Sequence changes in a helical minibinder against an Aminiphilus cupin domain protein

The starting design is a 63-residue minibinder with two helices, modelled against a cupin domain-containing protein from Aminiphilus. All structures and outcomes here are computed, with the effect of each mutation inferred from a prediction of the complex and nothing measured.

Target sequence: MPFISWNELPEREVTKGFHARMVHGEKATHSLWRIEEGSVLKLHSHPHEQFTYVLEGALELDVEGEVRVLRPGEGAYIPSDTPHMGKALRPCLVMDFFAPVREDYRDAERPR

Starting binder sequence: MIELVKTQIEEKKAELKILRKIYMYLKKQGEKKYAKEIQETANKMEEIFLEIADLYLILDALQ

Here is the predicted structure of the unmutated complex.
């Protein structure tokens, strides 16, 4: 089914305060994040390049020492293996795009 | 008050940039060899990042 309705996809808490709905393609992953106010994503990196777009709220984001508060209509490009960290200053709705596919997220969705 | 908060934010951002250079340097020298120092640097970076978050919240309240 090529059509996506985010509201019809399951939501999973990936880490404390970070709830995601995921769509995995052949070469990329799209995710819609509902992030609780005050939630912190600690400093990390991954081989996937990433585009992050704030749809609601205010997200403080550090990408390579460049710190900004992103608000609706704003986003960031995070190159492969680039350290970044974030904090939701308000309840947030955030759209992420990853390439290549986040196999770690896809594998975590499978029943044990 | 607004200008003082903005100045504090810029000073902390500059501190973060220095810590990130140290962080990246240590990782290039050996992630396992310098794992402890890398984690300590990351912890400091995270602390300052959260301090900036608090300053942004103060700035929002003033505007």
């Amino acid at each position: 089914m090529p059509f996506i309705s985010w509201n019809e996809l399951p939501e999973r808490e990936v880490t404390k305060g970070f709830h995601a709905r995921m769509v995995h393609g052949e070469k990329a992953t799209h995710s819609l994040w509902r992030i609780e106010e005050g939630s912190v994503l600690k400093l990390h990196s991954h081989p996937h390049e990433q585009f992050t777009y704030v749809l609601e709220g205010a997200l403080e984001l550090d990408v390579e020492g460049e710190v900004r508060v992103l608000r609706p209509g704003e986003g960031a490009y995070i190159p492969s293996d680039t350290p970044h960290m974030g904090k939701a200053l308000r309840p947030c709705l955030v759209m992420d795009f990853f390439a290549p596919v986040r196999e770690d997220y896809r594998d975590a969705e499978r029943p044990r | 008050m607004i200008e003082l908060v903005k100045t504090q934010i810029e000073e902390k951002k500059a501190e973060l940039k220095i810590l990130r250079k140290i962080y990246m340097y240590l990782k290039k020298q050996g992630e396992k060899k310098y794992a402890k120092e890398i984690q300590e640097t990351a912890n400091k970076m995270e602390e300052i990042f959260l301090e900036i978050a608090d300053l942004y919240l103060i700035l929002d309240a003033l505007q």

The helices lie across a patch of target strands and adjoining loops. On the binder's first helix, Lys13 meets target Val67, Lys17 and Arg20 form salt bridges with target Glu66 and Glu64, and Tyr23 and Met24 rest against target Pro83. On the second helix, Met45 and Glu46 meet target Leu43, and Phe49 lies on the strands around target Val67 and Met85. Farther along, the binder's Ala53 backbone hydrogen-bonds to target Glu60, its Leu57 touches target Leu89, and its Asp60 pairs with target Arg71 and Arg90. Each step mutates the working design, meaning the best sequence so far, and is compared with it.

Following Y23L, the complex is predicted to show impaired binding. The binder's Tyr23, on the first helix, lies against the target loop residues Leu43 and Pro83, whereas leucine keeps no stable contact with the target. Aromatic rings stack well on proline, and the shorter, branched leucine probably cannot span this surface despite being hydrophobic. The starting sequence remains the working design.

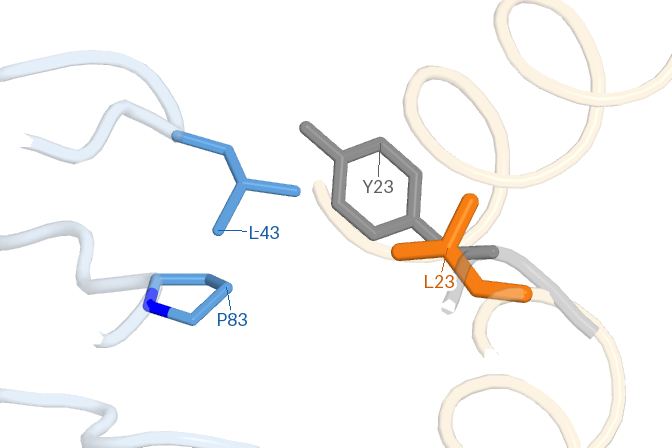
Y23L beside target Leu43 and Pro83, with the old side chain in gray, the new one in orange and target residues in blue. These views use one predicted model apiece and draw its polar contacts as dashes; the text goes by what most predictions agree on, which may be fewer bonds.

The next step, A53G+D60E, comes out ahead of the working design in predicted binding. Both mutations are on the second helix, and neither changes partners. Gly53 keeps the backbone hydrogen bond to target Glu60, and the binder's own new Glu60 keeps the salt bridges to target Arg71 and Arg90. Removing a methyl group might let the helix settle closer, and a longer acid might reach the arginines more easily, but the contacts do not decide between these ideas. Both mutations are carried forward.

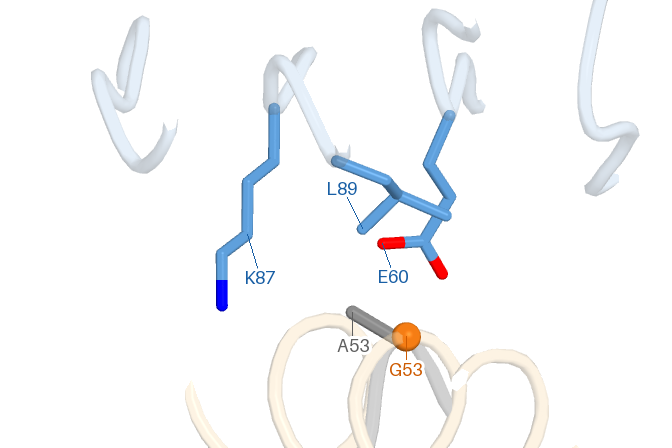
A53G near target Glu60, Lys87 and Leu89.

If M24D+E60D is made, the binder is expected to bind about equally well. Asp24 gives up the contact that methionine makes with target Pro83, and the restored Asp60 pairs with target Arg71 but not Arg90. The binder's Arg20 now touches Pro83, possibly compensating, and loses its hydrogen bond to the backbone of target Glu64. The tie hints that Gly53 contributes more than the longer acid to the previous gain, although the accompanying change at position 24 prevents a clean comparison. The working design keeps Met24 and Glu60.

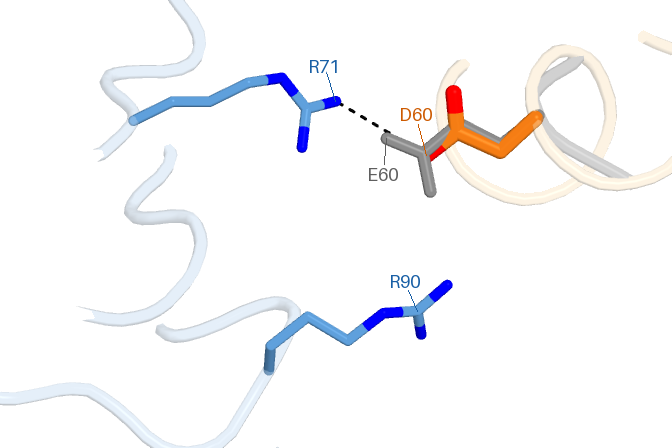
The binder's E60D mutation near target Arg71 and Arg90.

With K17Q+F49S in place, the binder appears in the model to fall far below the working design. The prediction no longer settles on a reliable binding arrangement, so there are no new contacts to read. Before the change, the binder's Phe49 lies against target Glu60, Leu61, Asp62, Val67, Met85, Gly86 and Lys87, and small, polar serine could cover little of that surface. Glutamine also removes the charge with which Lys17 pairs with target Glu66. Loss of the ring is the likelier cause, though the two are not separated, and neither mutation is kept.

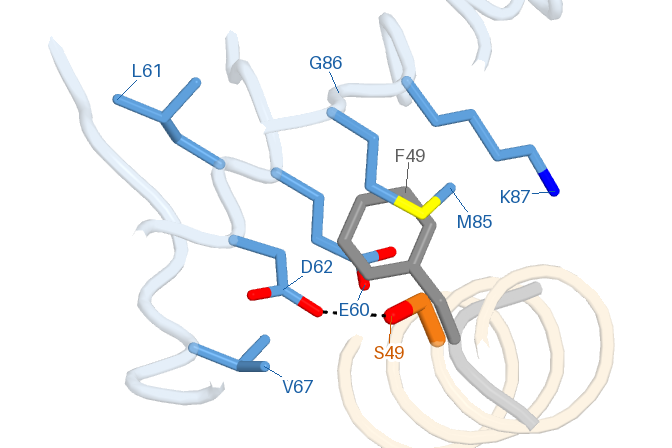
F49S amid target Glu60, Leu61, Asp62, Val67, Met85, Gly86 and Lys87.

Introduced into this binder, K17R+R20K is a neutral change for predicted binding. Arg17 preserves the salt bridge with target Glu66. Lys20 lies against target Glu64 and Gly65, without the backbone hydrogen bond that arginine makes to Glu64. Both positions remain long and positive beside an acidic stretch of the target, which may be why the exchange matters so little. The working design is unchanged.

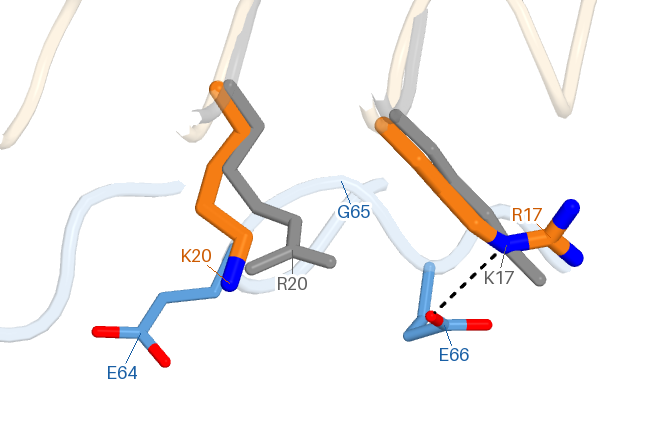
R20K and K17R beside target Glu64, Gly65 and Glu66.

Following R20H, the modelled complex shows improved binding. Arg20 contacts target Glu64, whereas His20 rests against Asp62, Glu64 and Gly65 and hydrogen-bonds to both Asp62 and the Gly65 backbone. The binder's Lys17 also comes to touch Gly65, and its Lys13 is no longer close to the like charge of target Arg68. A more compact, largely uncharged residue may let the first helix sit more comfortably against this loop, though one mutation cannot show whether the new hydrogen bonds are responsible. His20 joins the working design.

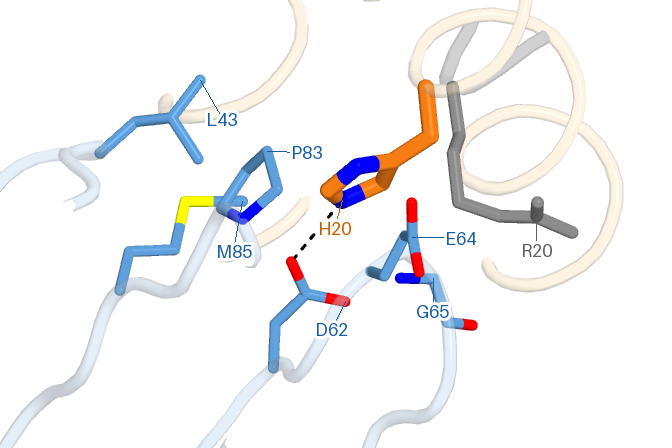
R20H near target Asp62, Glu64 and Gly65.

Set against the new working design, K13V is predicted to bind worse. Both lysine and valine at this first-helix position touch target Val67, and the visible loss lies elsewhere, between the binder's Glu46 and target Met85. The local contacts do not explain the result. Valine is shorter and less suited to helices, so a small shift in how the binder sits is one possibility. Lys13 stays.

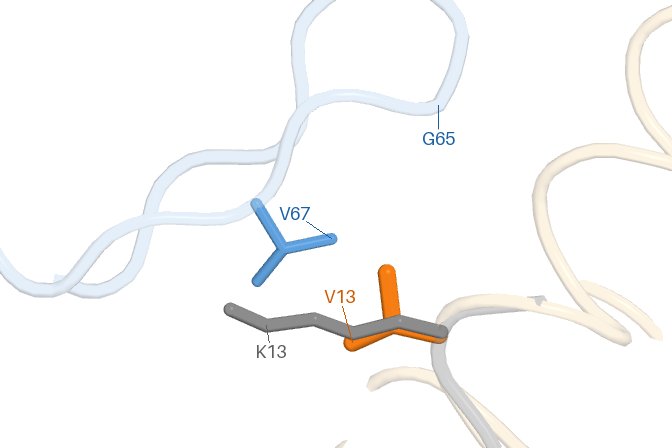
K13V near target Gly65 and Val67.

If A42P+L57Y is made, the binder is predicted to bind the target less well. Locally, both second-helix positions gain contact. Pro42 rests on target Leu43, which alanine only grazes, and Tyr57 keeps leucine's contact with target Leu89 while adding a hydrogen bond to its backbone and reaching Arg90. However, the binder's Tyr23 comes away from target Leu43 and Pro83. Proline may distort the helix, or the larger ring may tilt the binder, and either could cost more than the new contacts return. Both mutations are dropped.

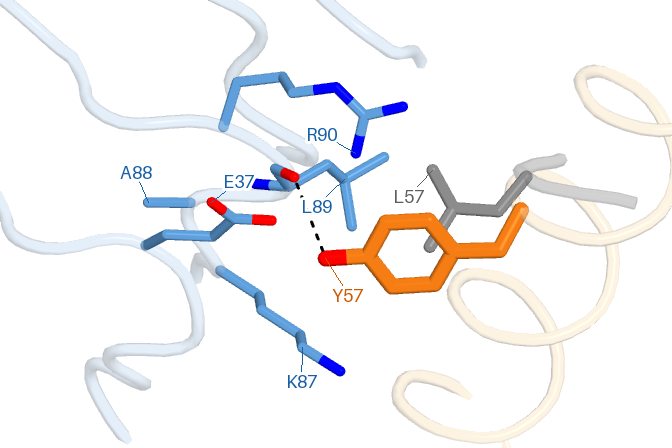
L57Y near target Lys87, Ala88, Leu89 and Arg90.

With H20T in place, the binder appears to match the working design in predicted binding. Thr20 still lies against target Glu64 and Gly65 but makes neither of histidine's hydrogen bonds. The binder's Lys17 leaves Gly65, while its Ile52 gains contact with target Val67. Those hydrogen bonds therefore look dispensable, and histidine's advantage over arginine may owe more to its shorter reach or lack of a full charge. His20 is retained.

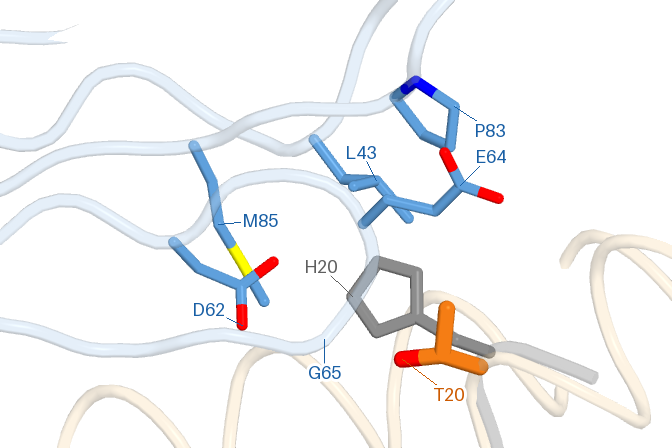
H20T near target Asp62, Glu64 and Gly65.

Introduced on the first helix, K27E makes essentially no difference to predicted binding. The binder's Lys27 only brushes target Ser45, and glutamate has no lasting contact there. Tolerance of a full charge reversal suggests that this position lies at the margin of the interface. The working design keeps Lys27.

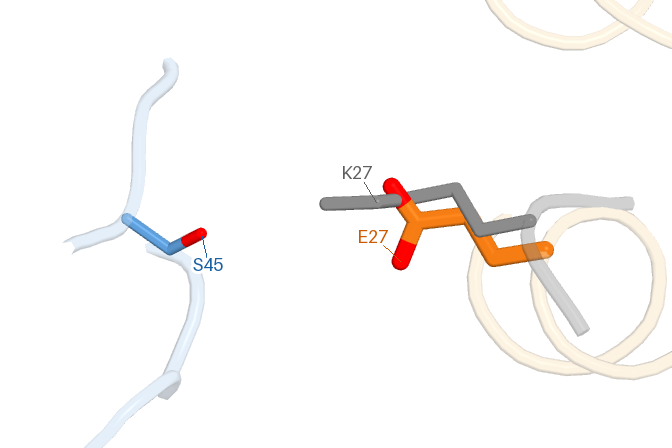
K27E near target Ser45.

Following G53R, the complex is predicted to show severely impaired binding. The model finds no dependable placement for the binder. With glycine here, the second helix comes close enough to hydrogen-bond to target Glu60 through its backbone. Arginine might seem a natural partner for that acid, but there is probably no room for it, and target Lys87 puts a like charge nearby. Both residues that give a bound model, alanine and glycine, are very small. Gly53 stays.

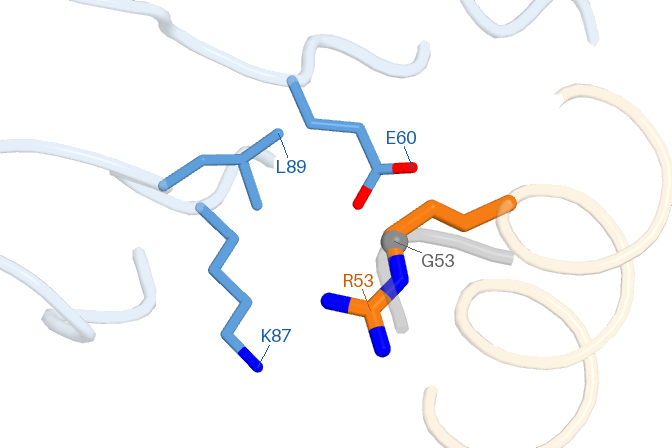
G53R near target Glu60, Lys87 and Leu89.

Compared with the working design, Q39E+T41I is computed to be equivalent. Neither second-helix position holds a contact with the target before or after mutation. The added charge and hydrophobic bulk presumably have no partner to act on, and neither is carried forward.

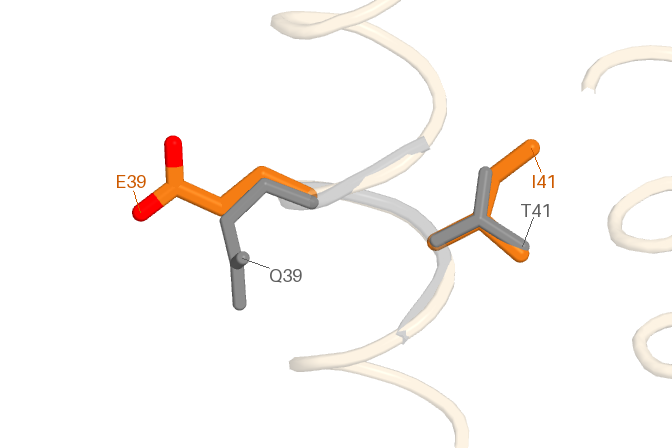
Q39E and T41I, with no target residue close enough to be drawn.

If L16Y+H20A is made, the binder is expected to bind about as well as before. On the first helix, Leu16 touches target Met85, while Tyr16 extends this to Asp62, Gly65 and Val67 and hydrogen-bonds to Asp62. Ala20 loses histidine's hydrogen bonds and scarcely reaches Gly65, so tyrosine seems to take over part of the same patch. Elsewhere, the binder's Ile52 gains target Val67, its Lys17 leaves Gly65, and its Glu46 loses both packing and a backbone hydrogen bond with target Leu43. Gains and losses may cancel, and the working design stands.

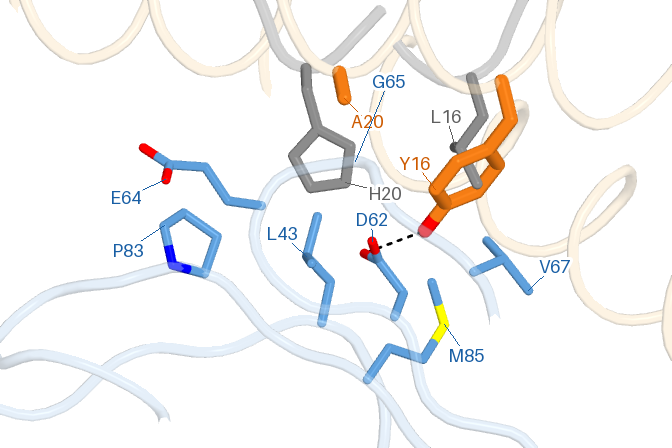
L16Y and H20A near target Asp62, Glu64, Gly65, Val67 and Met85.

With K27N+L57H in place, the binder is predicted to underperform the working design. Asn27 loses the faint contact with target Ser45, and His57 still touches target Leu89. Since position 27 tolerates glutamate, suspicion falls on the histidine, whose polar ring is a poorer partner for a leucine and lies near the positive target Arg90. Both ring substitutions at position 57 accompany a predicted loss, but neither is tested alone. The pair is set aside.

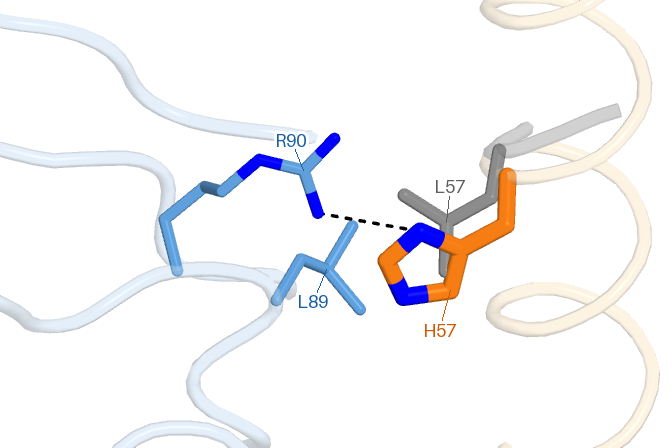
L57H near target Leu89 and Arg90.

Introduced together, H20N+Y23W is a setback for predicted binding. Asn20 stays against target Glu64 and Gly65, trading histidine's hydrogen bonds for one to the Glu64 backbone. Trp23 touches target Leu43 and Pro83, just as tyrosine does. The binder's Leu16 moves from target Met85 to Val67, its Ile52 also meets Val67, and its Lys17 leaves Gly65. Because position 20 accepts threonine, the bulky tryptophan is a plausible cause of this shift, although asparagine cannot be cleared. Neither mutation is adopted.

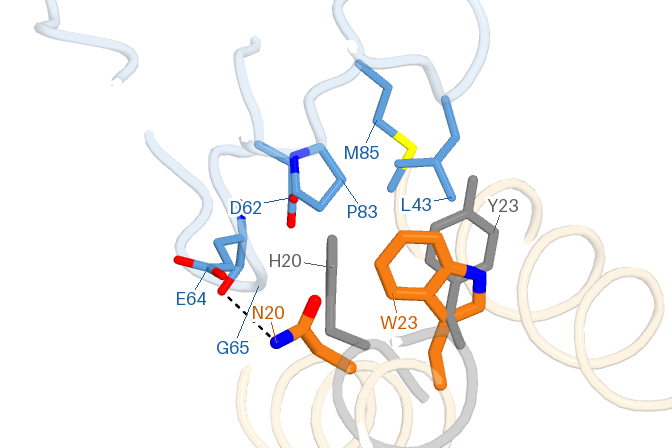
H20N and Y23W near target Leu43, Asp62, Glu64, Gly65 and Pro83.

Following K17N+F49R, the modelled complex shows greatly impaired binding. No trustworthy arrangement of the two proteins emerges. Asparagine cannot reproduce Lys17's salt bridge with target Glu66, and arginine puts a flexible, charged group where the binder's Phe49 covers target Val67 and Met85. The neighbouring acids evidently do not rescue it. As with serine, loss of the hydrophobic ring is the likely explanation, but position 17 again loses its charge at the same time. The working design keeps both original residues.

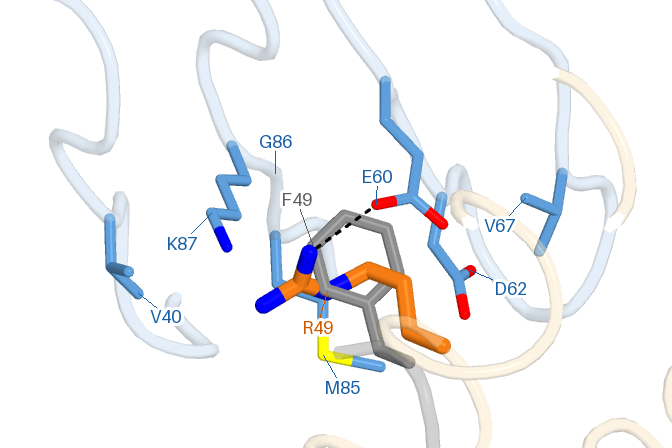
F49R amid target Val40, Glu60, Asp62, Val67, Met85, Gly86 and Lys87.

Measured against nothing but its parent model, E15I is predicted to be equivalent to the working design. Neither glutamate nor isoleucine at this first-helix position engages the target. Although its neighbours Leu16 and Lys17 are in the interface, the turn of the helix presumably points this side chain elsewhere. Glu15 is retained.

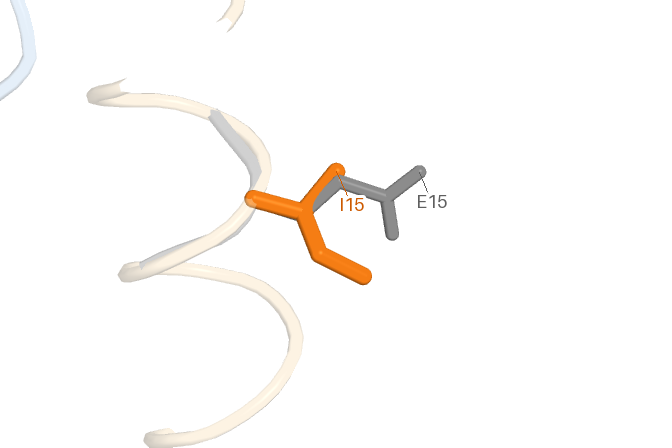
E15I, with no target residue near enough to be shown.

If V5I+E40K is made, the binder is expected to bind the target equally well. Position 5 on the first helix and position 40 on the second have no persistent target contact in either form, which probably explains why extra bulk and a charge reversal go unnoticed. Neither mutation is kept.

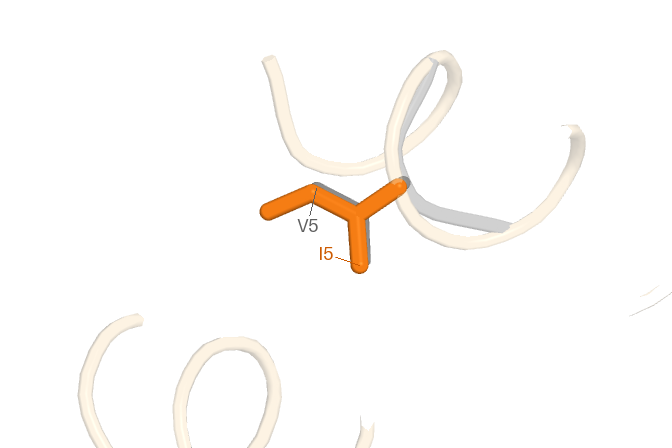
V5I, with no target residue within drawing range.

The best design overall carries R20H+A53G+D60E. It is predicted to bind far better than the starting design, and its modelled interface is confident.

Final binder sequence: MIELVKTQIEEKKAELKILHKIYMYLKKQGEKKYAKEIQETANKMEEIFLEIGDLYLILEALQ

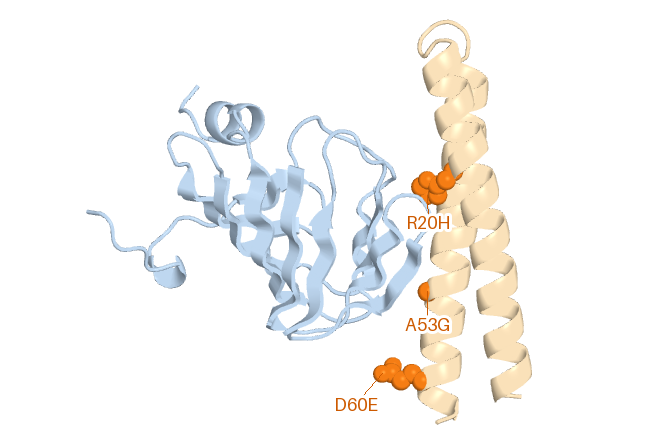
The whole final complex, with the target in pale blue, the binder in pale orange and the side chains that differ from the start as orange spheres.

Against this target, the predictions favor a hydrophobic ring at binder position 49, lying on the strands around target Val67 and Met85, together with a positive residue at 17 facing target Glu66. Variants that give up both lose a reliable modelled complex. Position 53 should be very small, with glycine in the best design, so that the backbone can approach target Glu60. Tyrosine is the preferred residue at 23, against target Leu43 and Pro83. At 20, beside target Glu64 and Gly65, compact histidine is favored over arginine, and threonine does about as well.

The predictions also support keeping Lys13 beside target Val67 and, less directly, Leu57 against target Leu89. Position 60 carries an acid in every variant and pairs with target Arg90 in the final model. The binder's Met45, Glu46, Leu50 and Tyr56 contribute contacts but are untested, while positions 5, 15, 27, 39, 40 and 41 tolerate the changes that reveal most about them, with no predicted gain. The clearest things to avoid are arginine at 53, leucine at 23 and valine at 13. Paired mutations also argue against polar or charged residues at 49 and, more tentatively, proline at 42, rings at 57 and tryptophan at 23.